The surface that the binder covers is a largely helical patch, edged by loops, on a response regulator from Caulobacteraceae. Small alanine and glycine residues lie there among larger hydrophobic and acidic side chains. The binder is a nanobody with three recognition loops, CDR1 to CDR3, and is numbered sequentially rather than by an antibody scheme. Every structure and binding effect described here is computed, not measured.

The target sequence is: MNSRGRVLIAEDQALIAALIEATLDEEGYLVTTVHSGADAIAALGGSAPPFDVLVTDIRMEPGPDGWTVATAAREARPEIAVVYMTGDSMAAWRARGVAGSVLLAKPFVPEQVLAAIAGLLEGRADP

The starting binder is: QVQLQESGGGLVQAGGSLRLSCAASGNISSLIAVGWYRQAPGKEREFVAAIFRRGLRIYADSVKGRFTISRDNAKNTVYLQMNSLKPEDTAVYYCASGGLKYWGQGTQVTVSS

Structure prediction before any mutation:
């Protein structure tokens, strides 16, 4: 398997999700995209292989929200890389963001998601 | 592949209790998490609760304090204990693991006033 990693995208706005998915897929990531927190939790619950990266919007209606999804992701795999996307202030992320996560403020371009993922994955042990 | 089957639904009066079961055909401990979801007629499916292999339990706000999810690995079963039931809890309840593709028939819970 030659993928650069498995990415779960949780984003309720389909156009935004599609742009991020296309960008990551072109760069060799294996991408699973869901449009709700409920579907994200279901995806994280599978037996294997686990995701290497979660990219999640913070506000998703109805819940669970991105804070809950990220907590679930770290329960499923403690070392999972987490990228949050927000239209709100950074203060909530400083209080509630999982350790070692990255926050991207909207508006952003899909290449910023790619760069955040690459930076987080380079912090892992290199085989 | 582990398959999941729901049971334990029924008709109950408001304020009552039910215990749902999610029985696995294989080793349930191989699943990272098992979740309960529900769908009322004409509404979208919503998250109820999940239990992760490492012990985290997550609940929807609408059921916190009333519902308890648990797992018995020896019986290959996840349970949803539903107390203080309300008419709004009326729905078909599904258990699932491993994403959106795998949903059973569900079990009907009907709460009368």
């Amino acid at each position: 398997m030659n993928s650069r990693g498995r990415v779960l995208i949780a984003e309720d706005q389909a156009l935004i999700a599609a742009l991020i998915e296309a960008t990551l897929d072109e760069e060799g990531y294996l991408v699973t995209t869901v449009h709700s927190g409920a579907d994200a939790i279901a995806a994280l619950g599978g037996s294997a292989p686990p995701f290497d990266v979660l990219v999640t919007d913070i506000r998703m209606e109805p819940g669970p929200d991105g804070w809950t999804v990220a907590t679930a992701a770290r329960e499923a795999r403690p070392e999972i890389a987490v990228v949050y996307m927000t239209g709100d202030s950074m203060a909530a992320w400083r209080a509630r963001g999982v350790a070692g996560s990255v926050l991207l403020a909207k508006p952003f371009v899909p290449e910023q998601v790619l760069a955040a993922i690459a930076g987080l994955l380079e912090g892992r042990a290199d085989p | 592949q582990v398959q999941l089957q729901e049971s334990g639904g029924g008709l109950v009066q408001a304020g009552g209790s039910l215990r749902l079961s999610c029985a696995a055909s294989g080793n349930i401990s191989s699943l990272i998490a098992v979740g309960w979801y529900r769908q009322a007629p004409g509404k979208e499916r919503e998250f109820v609760a999940a239990i992760f292999r490492r012990g985290l339990r997550i609940y929807a706000d609408s059921v916190k304090g009333r519902f308890t999810i648990s797992r018995d690995n020896a019986k290959n079963t996840v349970y949803l204990q539903m107390n203080s039931l309300k008419p709004e809890d009326t729905a078909v309840y599904y258990c699932a693991s491993g994403g959106l593709k795998y949903w059973g028939q569900g079990t009907q819970v009907t709460v009368s006033s």

Each trial makes replacements in the incumbent, the best design so far, and is compared with it.

Trial 1. What is predicted to happen to binding with G98P+L100I?

Result: It gets much weaker. In the incumbent's CDR3, Gly98 skims target Ala42, Gly45 and Gly46, and Leu100 rests against target Asp39. The variant cannot be placed reliably. Proline restricts the backbone and isoleucine branches close to it, so either may distort the loop.

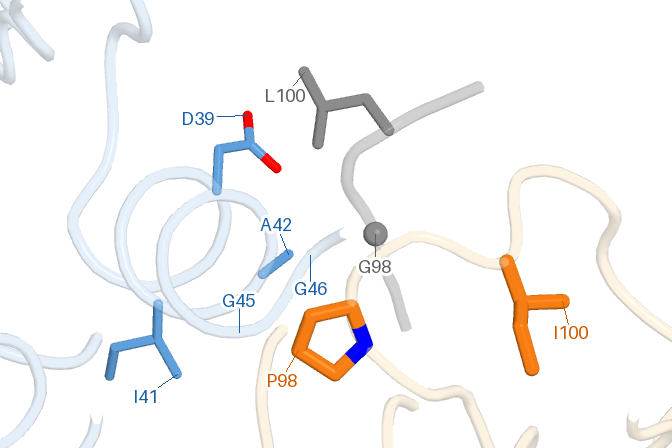
G98P+L100I near target Asp39, Ala42 and Gly45, with old side chains gray, new ones orange and target residues blue. Only one of the repeated predictions is pictured each time, with dashes for its possible hydrogen bonds; the text follows the consensus of the predictions, so the two can differ.

Trial 2. Is A33F+R54K expected to keep, gain or lose binding?

Result: It is likely to lose a great deal. Binder Ala33 in CDR1 shares a backbone hydrogen bond with target Gly45, and binder Arg54 in CDR2 bonds to the backbone of target Glu75. No dependable pose emerges. Phenylalanine may crowd the closely apposed backbones, or lysine may lack arginine's reach.

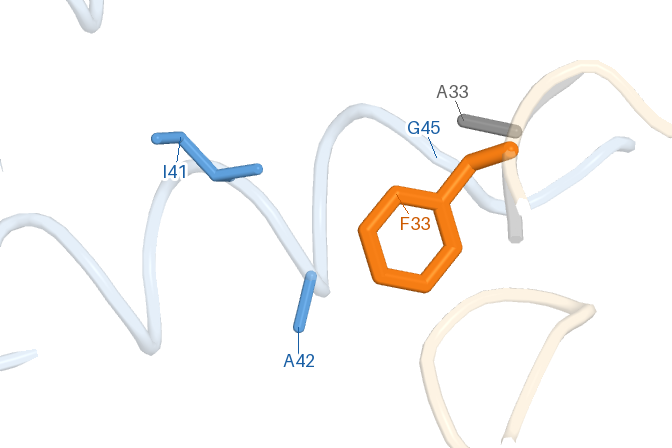
A33F beside target Ile41, Ala42 and Gly45.

Trial 3. Does L56R+G99M weaken or strengthen the modelled association?

Result: It does neither, and the incumbent stays. Binder Leu56 in CDR2 normally meets target Thr71 and Glu75, while Gly99 in CDR3 bonds backbone to backbone with target Ala42. The variant docks differently, with Arg56 against target Ala22 and Met99 grazing Val109 and Glu111, so the tie does not show that the original site accepts these side chains.

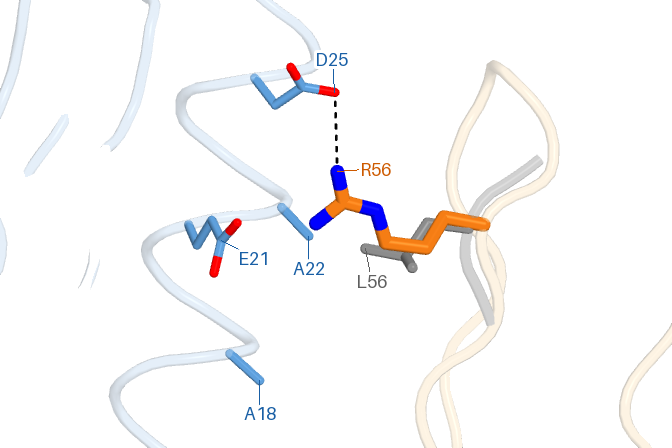
L56R near target Glu21 and Ala22, with the old binder superimposed on the new pose.

Trial 4. Is predicted binding diminished by A33T+R54Y?

Result: Yes, greatly. The binder residues bonding to target Gly45 and Glu75 change again, and the variant's placement is uncertain. Even threonine may be too bulky at 33, or tyrosine may substitute poorly for the flexible, charged arginine.

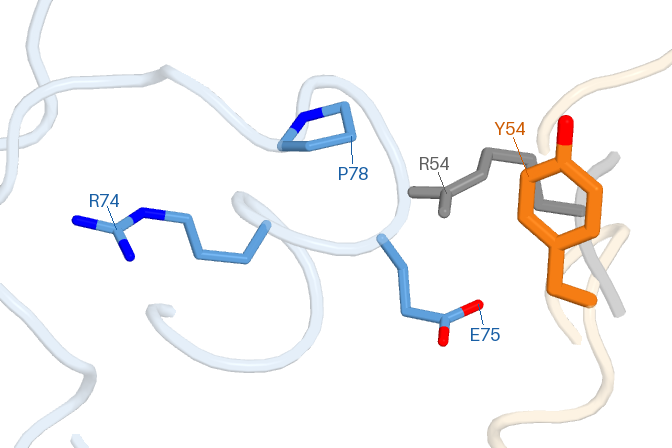
R54Y beside target Arg74, Glu75 and Pro78.

Trial 5. Might L31A+L100F be expected to bind more poorly?

Result: Yes, poorer binding is expected. Binder Leu31 in CDR1 only brushes target Gly45 and Ser47, and Leu100 contacts Asp39. Phenylalanine offers that carboxylate no hydrogen-bond donor, but neither does leucine, and without a trustworthy pose the loss is unexplained.

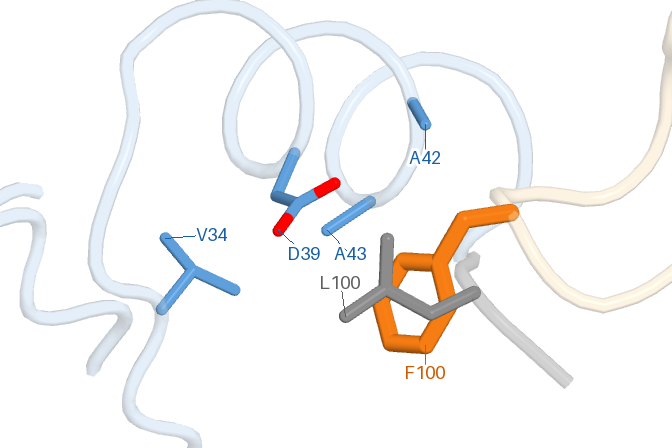
L100F near target Asp39, Ala42 and Ala43.

Trial 6. What happens to computed binding if we go with L31Q+G99W?

Result: It falls sharply, and no reliable complex forms. Glutamine makes the binder's peripheral position 31 polar. The likelier difficulty is tryptophan, since Gly99 lies close enough to bond with the target's Ala42 backbone, presumably leaving little room for rings.

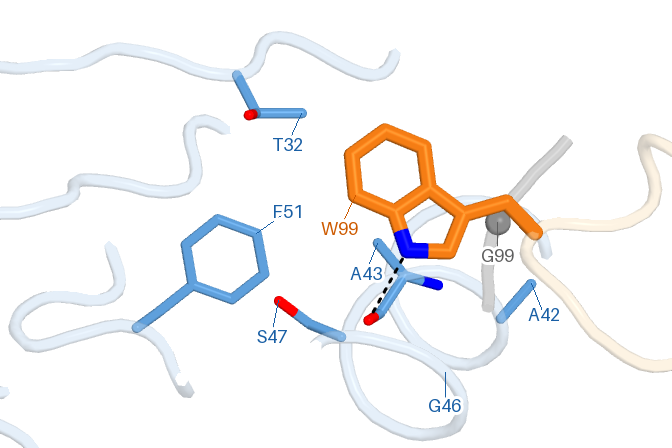
G99W near target Ala42, Ala43 and Gly46.

Trial 7. Should L100R+K101E keep, gain or lose binding in the model?

Result: It is likely to gain a great deal, and becomes the incumbent. Leu100's contact with target Asp39 goes, and neither new CDR3 side chain engages the target consistently; nor did Lys101. Binder Gly99 loses its bond to Ala42, while Arg54 gains contact with target Pro78 and Leu56 a backbone hydrogen bond to Glu75. The binder may settle differently, but these contacts do not readily explain so large a gain.

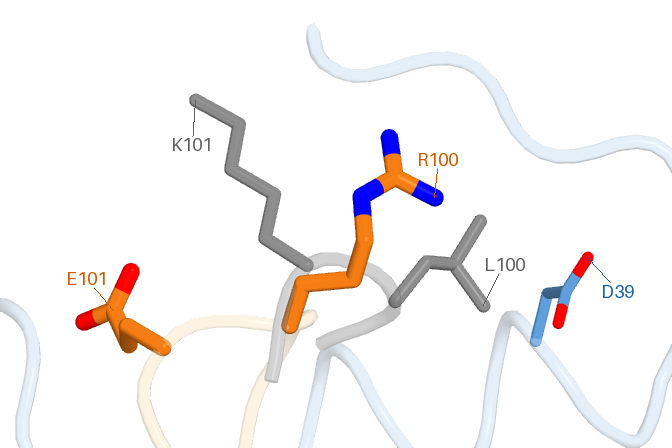
L100R+K101E with target Asp39.

Trial 8. Is I32Y+I58H predicted to weaken or strengthen the association?

Result: It weakens it greatly. Binder Ile32 in CDR1 bonds through its backbone to target Gly45 and touches Gly46 and Ala76; Ile58 in CDR2 covers target Thr68 and Ala72. The variant finds no convincing position. Tyrosine may be too large, or histidine too polar for the patch that Ile58 covers.

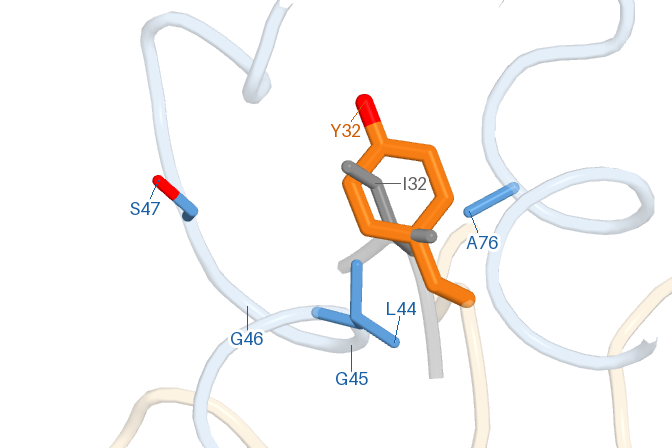
I32Y near target Gly45, Gly46 and Ala76.

Trial 9. Is modelled binding diminished in the R54Y+G98P variant?

Result: Yes, severely, leaving the pose unresolved. In this incumbent, Arg54 engages target Glu75 and Pro78, and Gly98 makes a backbone hydrogen bond with target Ala42. Proline has no amide hydrogen and little freedom, so may disrupt that arrangement. Both replacements have accompanied losses before, but neither is tested alone.

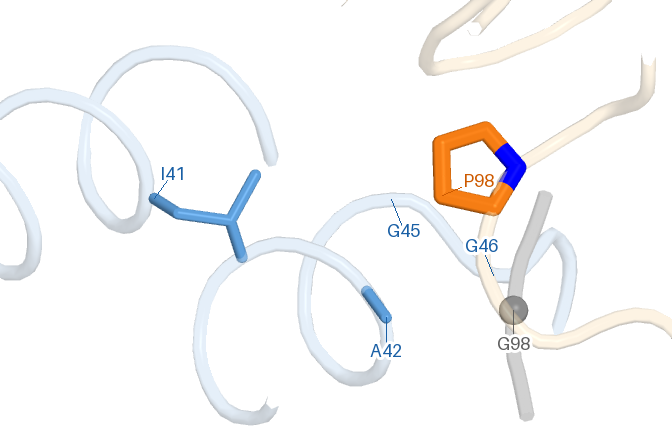
G98P near target Ala42, Gly45 and Gly46.

Trial 10. Might L31F+R100Y be expected to bind the target more poorly?

Result: No, it should bind better, and is carried forward. Unlike Arg100, binder Tyr100 hydrogen-bonds to target Asp39 and lies against Ala42, a natural use of a hydroxyl on a flat ring. Phe31 gives up leucine's faint contacts. CDR2 gains contacts with target Ile41 and Ala72, although binder Ile32 and framework Tyr37 lose their hydrogen bonds to the target. Tyrosine is the plausible contributor, though not isolated.

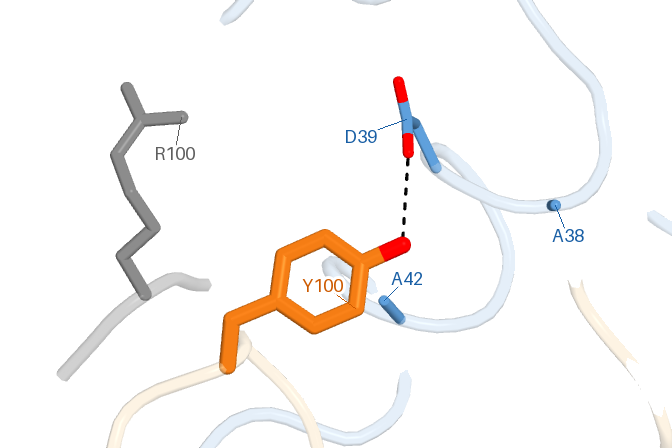
R100Y beside target Ala38, Asp39 and Ala42.

Trial 11. What is predicted for binding with I32H+I58V?

Result: It is roughly unchanged, so the incumbent stays. Binder His32 keeps contact with target Gly45 and restores the backbone bond there, but loses Ala76. Val58 retains isoleucine's contacts with target Ile41 and Thr68 and adds Pro64. A smaller branched hydrocarbon apparently serves here, and the contacts gained bring no net benefit.

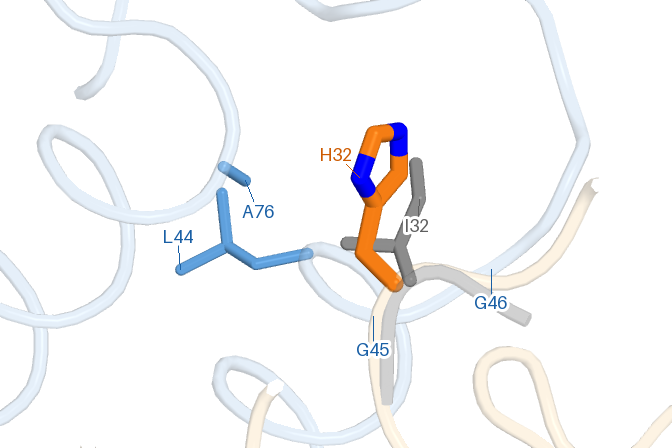
I32H near target Gly45, Gly46 and Ala76.

Trial 12. Is I58A+Y100W expected to keep, gain or lose binding?

Result: It is likely to lose heavily, and its placement is doubtful. Alanine removes most of the binder side chain covering target Ile41 and Thr68. Tryptophan is bulkier than Tyr100 and lacks the hydroxyl suited to target Asp39. Either could account for the loss.

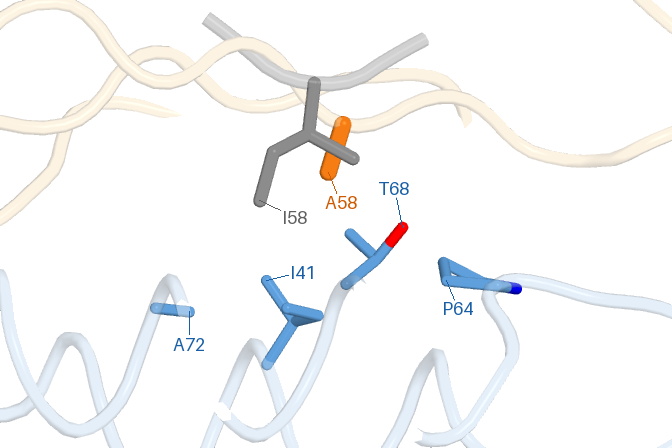
I58A near target Ile41, Pro64 and Thr68.

Trial 13. Does I58T+G99F weaken or strengthen the computed association?

Result: It weakens it greatly, with no credible pose. Threonine resembles the tolerated valine in shape but brings a hydroxyl toward hydrophobic target Ile41. Phenylalanine adds bulk where binder Gly99 again bonds to the Ala42 backbone, so crowding is also possible.

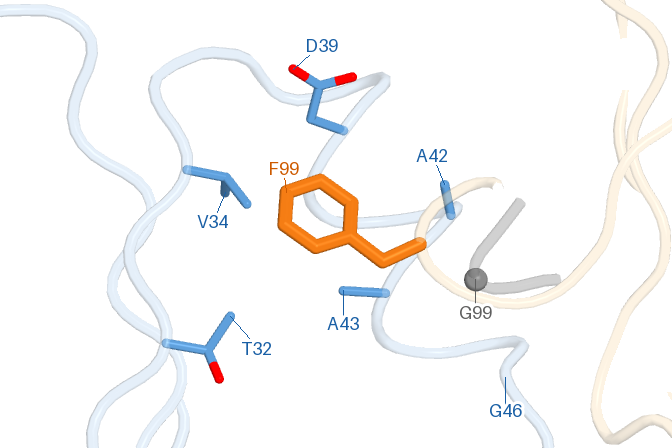
G99F near target Asp39, Ala42 and Ala43.

Trial 14. Is predicted binding diminished by I32V+A50T?

Result: No, it is enhanced, and this becomes the incumbent. Binder Val32 stays against target Gly45 while giving up Ala76. In CDR2, Ala50 scarcely reaches target Ile41, whereas Thr50 sits against it. Threonine may fill a small gap, though the shorter valine could also help the fit.

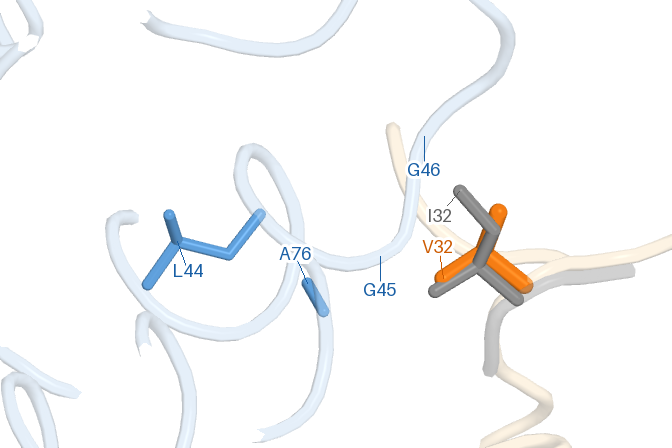
I32V near target Gly45, Gly46 and Ala76.

Trial 15. Might Y100L+E101K be expected to bind more poorly?

Result: Yes, much poorer binding is expected with these starting residues restored. Binder Leu100 still touches target Ala42 but cannot hydrogen-bond to Asp39. Glu101 bonds to target Ser47 in the incumbent, whereas Lys101 finds no lasting partner. Gly99's backbone bond also goes, suggesting that CDR3 depends on its polar anchors.

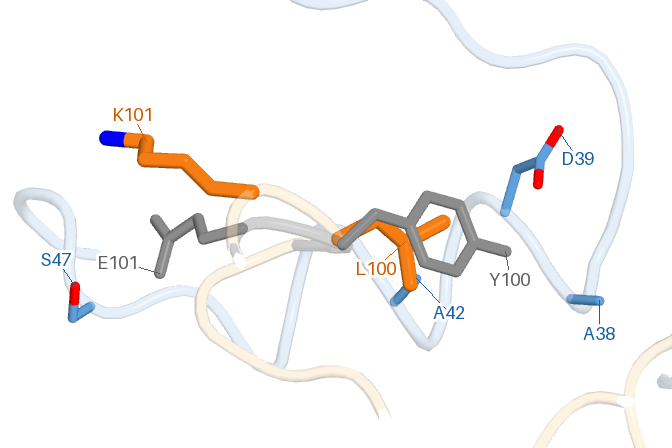
Y100L+E101K near target Asp39, Ala42 and Ser47.

Trial 16. What happens to modelled binding if we go with T50R+R54L?

Result: It gets much weaker, and the binder cannot be positioned with confidence. Arginine puts a long, charged side chain where Thr50 meets target Ile41, probably a poor match. Leucine at 54 may also fail to reproduce arginine's contact with target Pro78.

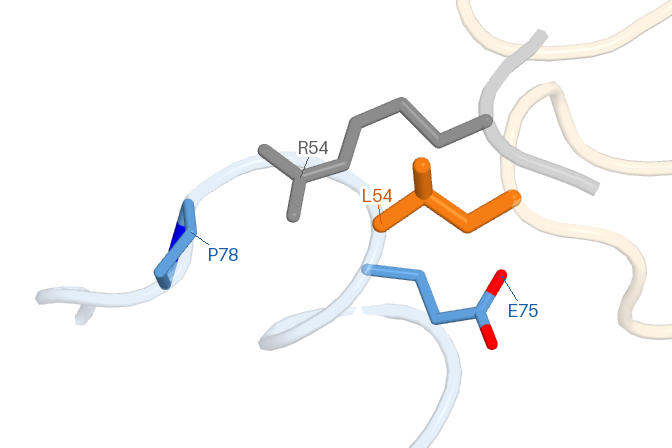
R54L beside target Glu75 and Pro78.

Trial 17. Should F52W+Y100L keep, gain or lose predicted binding?

Result: It is likely to lose binding. In CDR2, Phe52 covers target Ile41, Ala72 and Glu75; Trp52 leaves Glu75 and spreads to Leu44, Gly45 and Ala76. Binder Thr50 loses Ile41, and Gly55 and Leu56 lose their backbone bonds to Glu75, as if the larger ring displaces the loop. Leu100 again forfeits the Asp39 bond. The loss is milder than in trial 15, hinting that Glu101 helps, although Trp52 confounds the comparison.

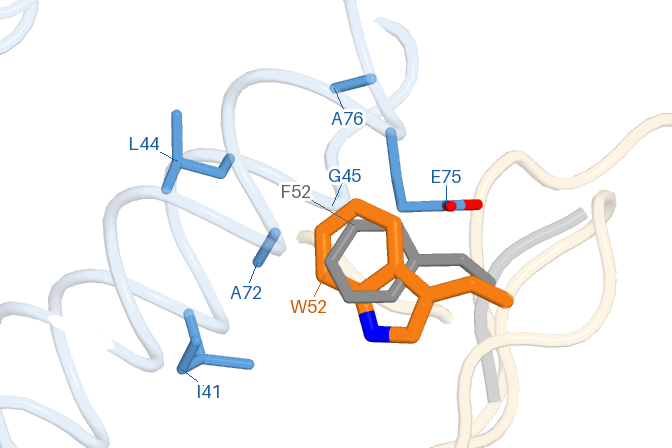
F52W near target Ile41, Leu44, Ala72 and Ala76.

Trial 18. Is F52I+L56R predicted to weaken or strengthen the association?

Result: It weakens it greatly, and the pose is unreliable. Isoleucine lacks the broad face that binder Phe52 presents to target Ile41 and Ala72. Arginine might seem suited to target Glu75, but Leu56 also covers Thr71 and Ala72, where a charge may be unwelcome.

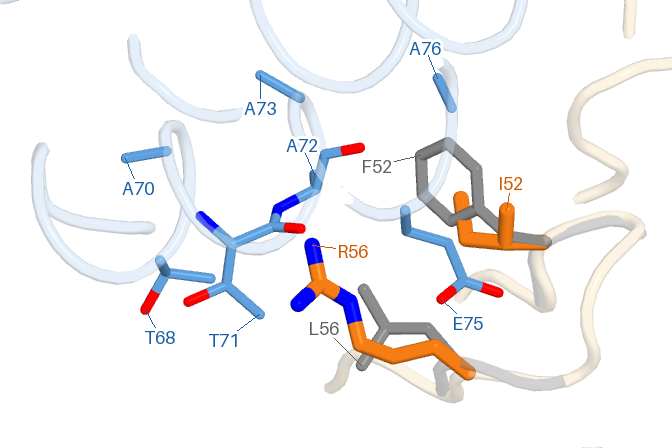
F52I+L56R near target Thr71, Ala72 and Glu75, with the variant superimposed on the earlier pose.

Trial 19. Is computed binding diminished in the G98T+G99L variant?

Result: Yes, greatly. Binder Thr98, like glycine, only grazes the target. Leu99 touches target Asp39 and Ala42 but loses the backbone bond to Ala42. Tyr100's bond to Asp39 and the CDR2 backbone bonds to Glu75 also vanish, suggesting that the added bulk shifts the whole binder.

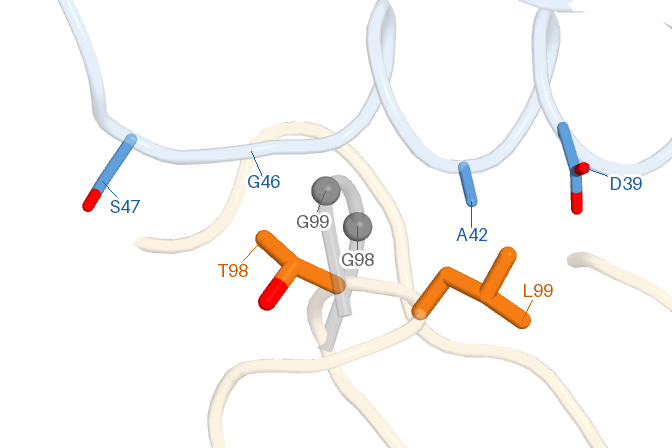
G98T+G99L near target Asp39, Ala42 and Gly46, with the old binder superimposed on the new pose.

The best design comes from trial 14 and carries L31F+I32V+A50T+L100Y+K101E relative to the start. It is predicted to bind far better, with a confidently modelled interface.

Its sequence is: QVQLQESGGGLVQAGGSLRLSCAASGNISSFVAVGWYRQAPGKEREFVATIFRRGLRIYADSVKGRFTISRDNAKNTVYLQMNSLKPEDTAVYYCASGGYEYWGQGTQVTVSS

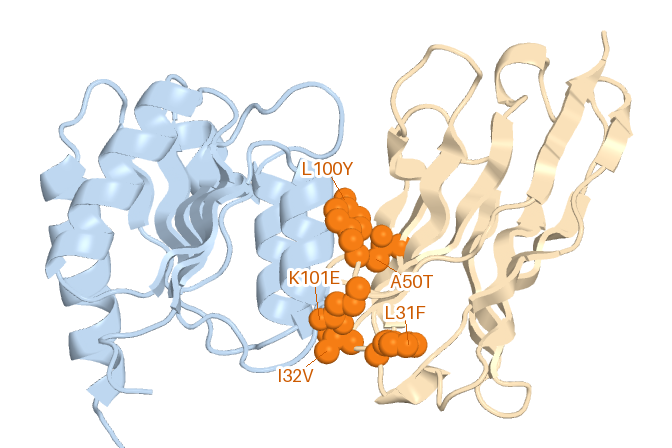
The final complex, with the target pale blue, the binder pale orange and side chains differing from the start as orange spheres.

Because replacements come in pairs, preferences at single positions are inferences. The predictions favor a binder that approaches the target's backbone closely: Ala33 bonds to target Gly45, with compact Val32 alongside, and Gly99, next to flexible Gly98, bonds to target Ala42. They favor hydrophobic cover for target Ile41, Thr68 and Ala72, supplied by small Thr50, aromatic Phe52, Leu56, and isoleucine or valine at 58, with framework Phe47 against target Ala38 and Pro64. Around this core they favor Tyr100 bonding to target Asp39, Glu101 bonding to Ser47, Arg54 against Pro78, and the backbone of binder Gly55 and Leu56 bonding to Glu75.

At this site the predictions disfavor added bulk at binder positions 33, 98 and 99, arginine at 50 or 56, alanine or polar residues at 58, and giving up Phe52, Arg54 or Tyr100. Extra contacts appear to be worth little if they cost the hydrogen bonds that hold the loops in place.